Biochemist: The target is a 4'-phosphopantetheinyl transferase superfamily protein from the Telluria group, possibly a single domain of it.

Target sequence: MSEGRAGCRDQTLLWLLDAGAISCAALDAYTAWLGEGERQRCARFVRAGRRRQFIAGRALLRLALGRLLDLAPRDIVLRERPGLAPALDTPAPEGVGFSISHSGPWVACAASTVSQLGLDIERIDAGRDLLALAEQALGPEDVAELRALAGQARVDAFHRMWCLHEARFKLGSASAADYVFAQPGLALALSASRPLTPAPPPLVVTLGELAAG

Starting minibinder, 92 residues: MDDGLDLDDPGDVAEISELLAATAARFAAHTGARAERLRVRAQLRTLRFRLFRARLDIGGSSPEAHRRLREFERRHRRLKRGFDRVDSQYPR

What is the site like?

Structural biologist: One side has the target's R41, R44, R47 and R50 around F45 and V46. Strands carry the acidic D120 and E122, and helices present L133, A137, W162 and F169. All structures and outcomes here are computed predictions, plausible but unverified by experiment.

Biochemist: As a first step, would R45→I with F52→L tighten or loosen the binder's grip?

Structural biologist: Loosen it greatly, by prediction. In the incumbent, our best design so far, R45 lies against target F169, and F52 against target A132, L133 and Q136. The variant cannot be placed reliably, so contacts don't show which edit is responsible.

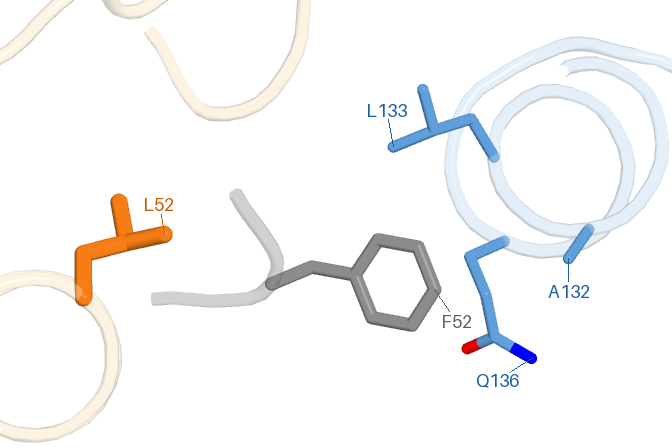
F52→L overlaid on the earlier pose, with the old side chain gray, the new one orange, and target A132, L133 and Q136 blue. Only one of the repeated predictions is pictured each time, with dashes for its possible hydrogen bonds; the text goes by what most predictions agree on, which may be fewer bonds.

Biochemist: How does a variant with D9→S, E18→V and F49→I fare?

Structural biologist: Far worse, as modelled. Binder D9 normally hydrogen-bonds to the target's V46 and R47 backbone, E18 pairs with target R44, and F49 rests on target A137 and F169. With no dependable pose for the variant, any of these could matter.

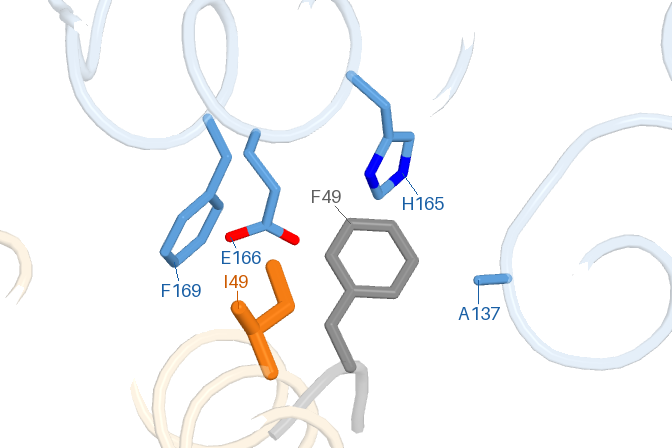
F49→I with target A137, H165, E166 and F169.

Biochemist: Is binding worse with D2→Q, D9→V and F52→E?

Structural biologist: Yes, it is predicted to be much worse. The edits remove two acids that engage the target around R47 and put a charge where F52 meets target L133. These are only suspects, since the new arrangement is uncertain.

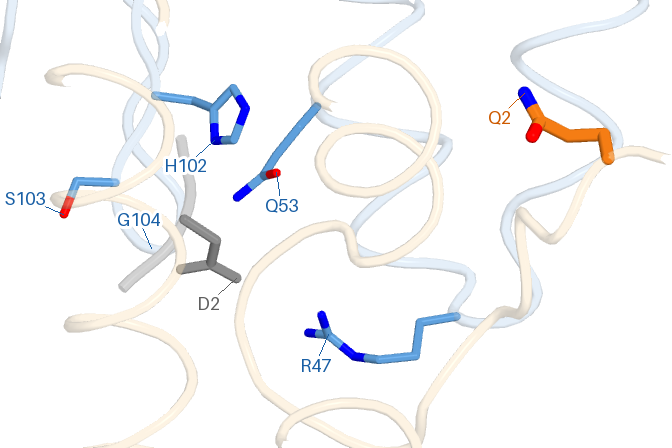
D2→Q overlaid on the earlier pose, with target R47, Q53 and H102.

Biochemist: Explain what F49→M with D57→N does.

Structural biologist: It greatly enhances predicted binding, and both edits carry forward. The pose shifts: where F49 met target A137 and F169, M49 lies against W162, H165, E166 and F169. N57 replaces a salt bridge to target R128 with a hydrogen bond, and binder D2 gains a bridge to target R41. A flexible chain may fit position 49 better than a ring, but neither edit is isolated.

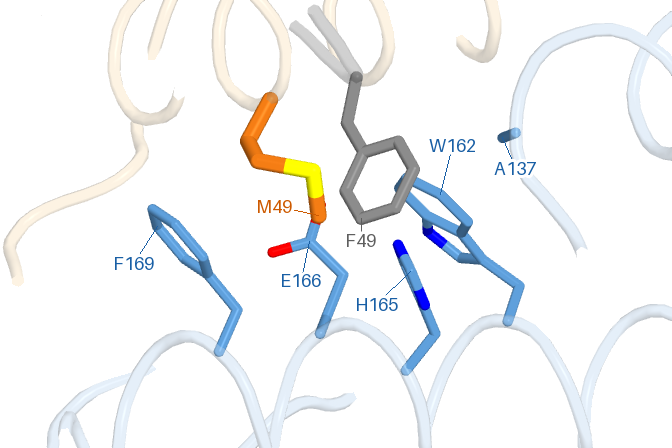
F49→M with target W162, H165, E166 and F169.

Biochemist: Would F52→L alone tighten or loosen the grip?

Structural biologist: Tighten it, the prediction says, so it joins the incumbent. Leucine keeps the ring's contacts with target Q136, A137 and W162 but gives up L133, and binder R53 loses hydrogen bonds to the target backbone. The smaller hydrophobe may sit more comfortably, though the contacts don't explain the gain.

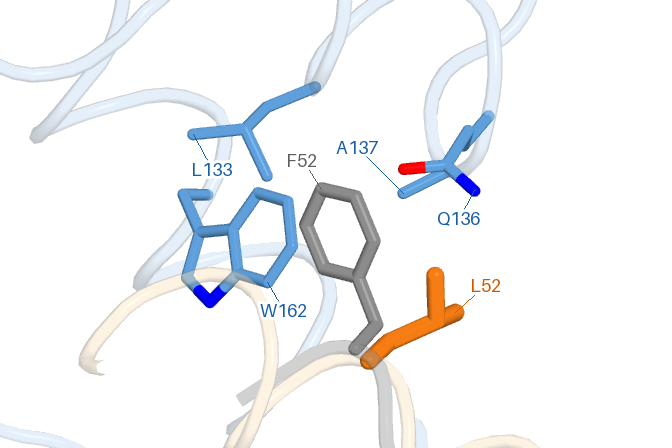
F52→L with target L133, Q136, A137 and W162.

Biochemist: How does D3→N with D6→Q compare?

Structural biologist: It fares worse in the model and is dropped. N3 stays against target S101 and adds hydrogen bonds there and to the H102 backbone, but Q6 forfeits the salt bridge to target R47. Losing negative charge near a basic surface probably outweighs the additions.

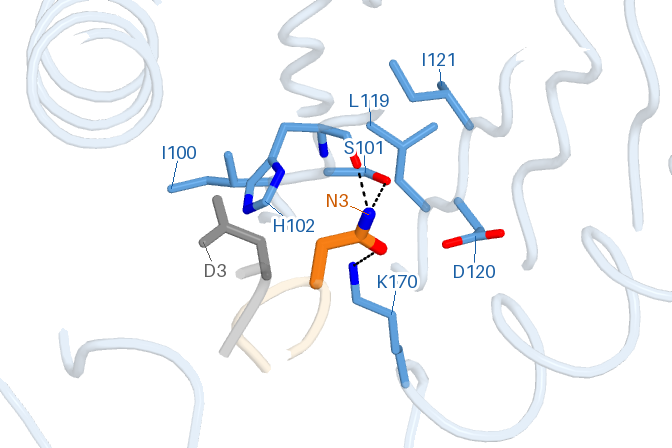
D3→N with target S101, H102, D120 and K170.

Biochemist: Is the variant with M1→Q, D6→V and D12→R a worse binder?

Structural biologist: Yes, far worse by prediction. Position 1 leaves target F169, and position 6 again loses target R47. R12 still touches target F45 and R50, but a salt bridge to that arginine becomes a meeting of positive charges, which likely repel.

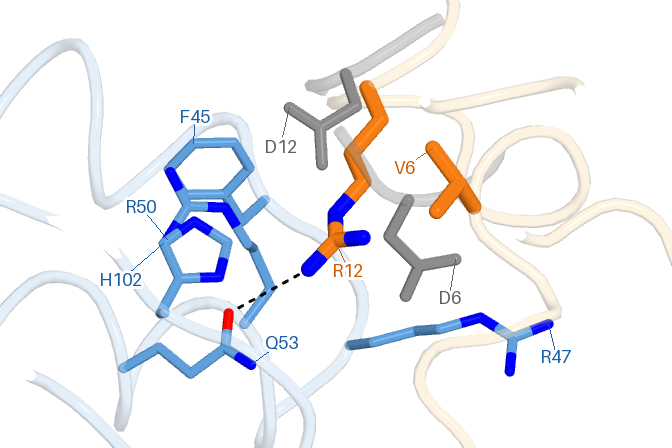
D12→R and D6→V with target F45, R47 and R50.

Biochemist: What do D2→I and R55→H do?

Structural biologist: They impair computed binding, so the incumbent stays. D2 pairs with target R41, R50 and R58, whereas isoleucine finds no lasting partner. Position 55 touches target L133 either way, making the lost acid the likelier, though unproven, cause.

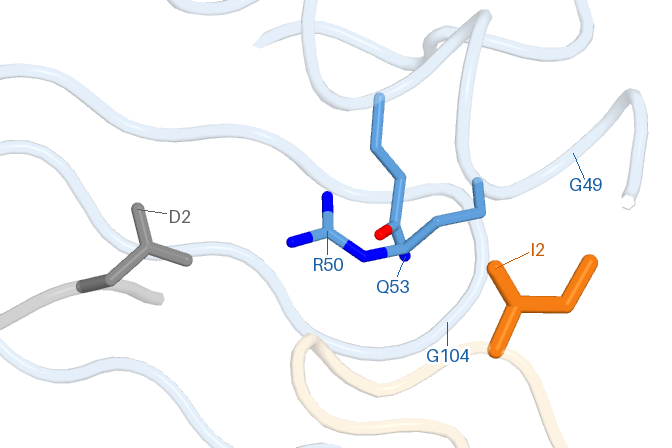
D2→I, with the old binder overlaid on the new pose, beside target G49, R50, Q53 and G104.

Biochemist: Would R45→A, M49→E and R53→K tighten or loosen the grip?

Structural biologist: They are expected to tighten it, and all three enter the incumbent. A45 still touches target F169. E49 keeps contact with target H165 and F169 and adds a hydrogen bond to H165, despite the nearby negative charge of E166. K53 retains the salt bridges to target D120 and E122 and bonds to the H102 backbone. Binder D2 also gains contacts with target G83 and L84. The new polar bonds may help, but the credit can't be divided.

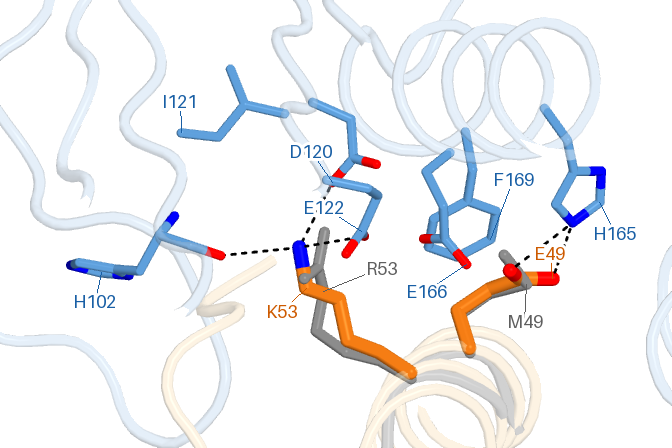
R53→K and M49→E with target H102, D120, E122, H165 and E166.

Biochemist: How does D9→Q fare against that incumbent?

Structural biologist: Worse, as predicted. Glutamine keeps the hydrogen bonds to the target's V46 and R47 backbone and adds one to R44, but no longer nestles against V46 and R47. Binder D2 also loses target G83 and L84. Perhaps the longer, neutral chain displaces the binder's loop.

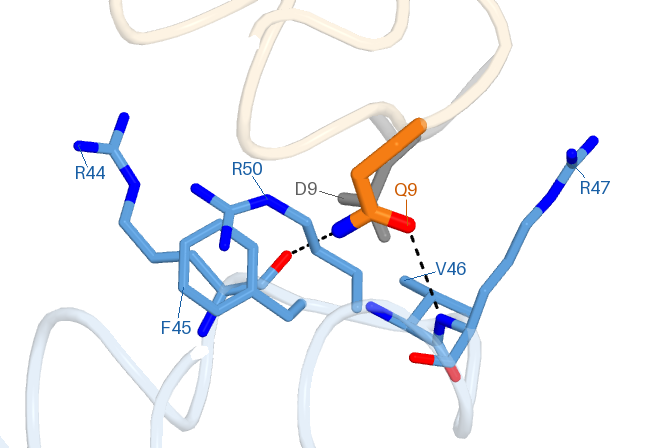
D9→Q with target R44, F45, V46, R47 and R50.

Biochemist: Is D9→Q combined with L52→Y worse than the incumbent?

Structural biologist: Yes, modelled binding is far worse. The binder shifts, Q9 retains only a contact with target R47, and Y52 keeps target A137 and W162 but loses Q136. The drop exceeds the previous step's, suggesting that tyrosine is too bulky here, at least alongside Q9.

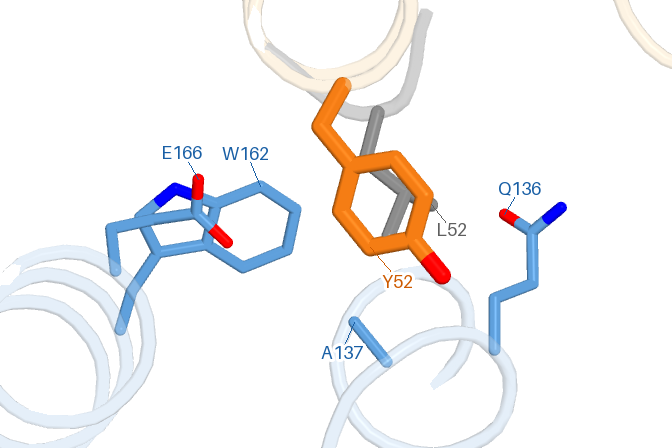
L52→Y with target Q136, A137, W162 and E166.

Biochemist: Explain the effect of D3→L.

Structural biologist: It leaves predicted binding about unchanged, so D3 stays. The aspartate hydrogen-bonds to target S101 and H102 and pairs with K170, but sits near the like-charged D120. Leucine instead leans on target F169 and K170, while binder M1 moves to target G83, L84 and A85. The trade appears even.

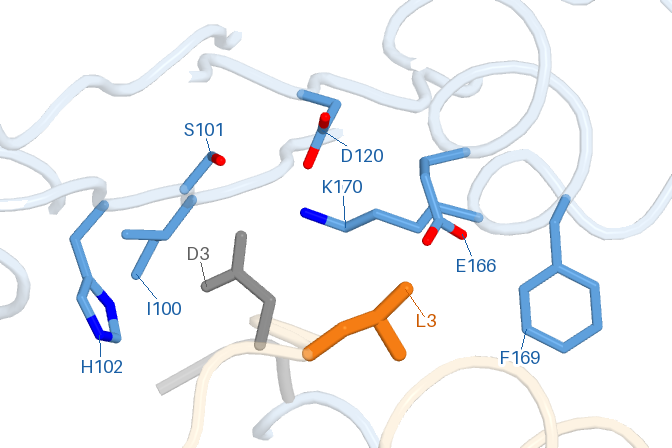
D3→L with target S101, H102, D120, F169 and K170.

Biochemist: Would D3→E with R55→K tighten or loosen the grip?

Structural biologist: Likely neither, according to the model, and the incumbent stands. E3 preserves the links to target K170 and the H102 backbone. K55 stays on target L133 and adds a hydrogen bond to Q136. Both edits conserve charge, which may explain the tolerance.

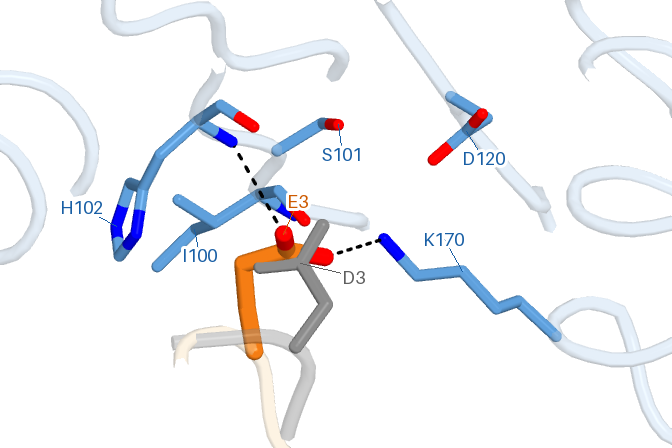
D3→E with target I100, S101, H102, D120 and K170.

Biochemist: How do D8→Y, A14→Y and L56→Y fare together?

Structural biologist: Far worse, by prediction. Y8 only grazes target R47, where D8 rested, while Y14 makes fuller contact with target R44. Y56 keeps much of leucine's packing and adds hydrogen bonds to target H159 and the R123 backbone. However, binder M1 loses target K170, and binder D2 loses target G83. Accommodating three large rings may unsettle the binder's loop.

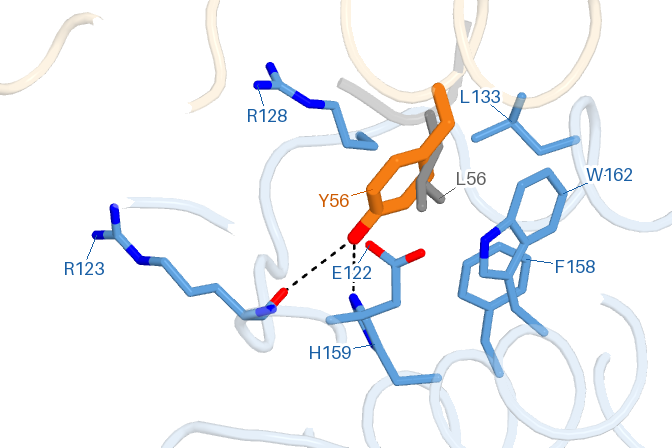
L56→Y with target E122, R123, F158, H159 and W162.

Biochemist: Is D9→V alone worse at binding?

Structural biologist: Yes, it is computed to be far worse. Aspartate fits against target F45, V46 and R47 and bonds to the backbone there. Valine's side chain cannot hydrogen-bond and holds no stable contact. Binder M1 and D2 lose contacts too, suggesting that D9 anchors the loop.

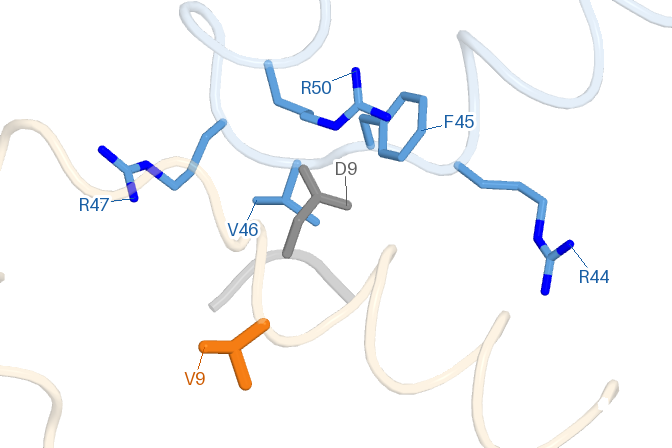
D9→V with target F45, V46 and R47.

Biochemist: Which design is best overall?

Structural biologist: The incumbent from step nine, predicted to bind far better than the start. Its net edits are R45→A, F49→E, F52→L, R53→K and D57→N.

Final sequence: MDDGLDLDDPGDVAEISELLAATAARFAAHTGARAERLRVRAQLATLRERLLKARLNIGGSSPEAHRRLREFERRHRRLKRGFDRVDSQYPR

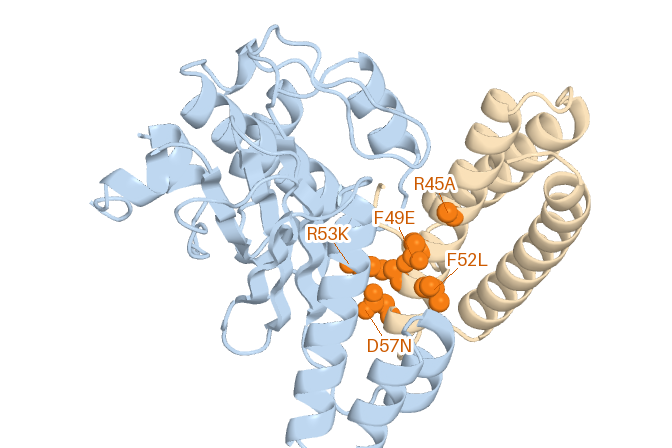
The final complex, with the target pale blue, the binder pale orange, and side chains that differ from the start as orange spheres.

Biochemist: What does this target want from a binder?

Structural biologist: The predictions favor an acidic N-terminal loop and first helix, with binder D2, D6, D12, E15 and E18 facing target R41, R44, R47 and R50. At binder position 9, aspartate beats both glutamine and valine against the target's backbone.

On the binder's second helix, they favor leucine at 52 and 56 beside target W162, a positive charge at 53 for target D120 and E122, and a hydrogen-bonding partner at 57 for target R128. Flexible methionine or glutamate seems to suit 49, beside target H165 and F169, and alanine suffices at 45. Of these helix positions, only 52 is varied alone.

Binder position 3 tolerates leucine or glutamate, and 55 accepts lysine. The predictions argue against stripping the acids at 2, 6 or 9, putting a positive charge at 12, or crowding the interface with tyrosines.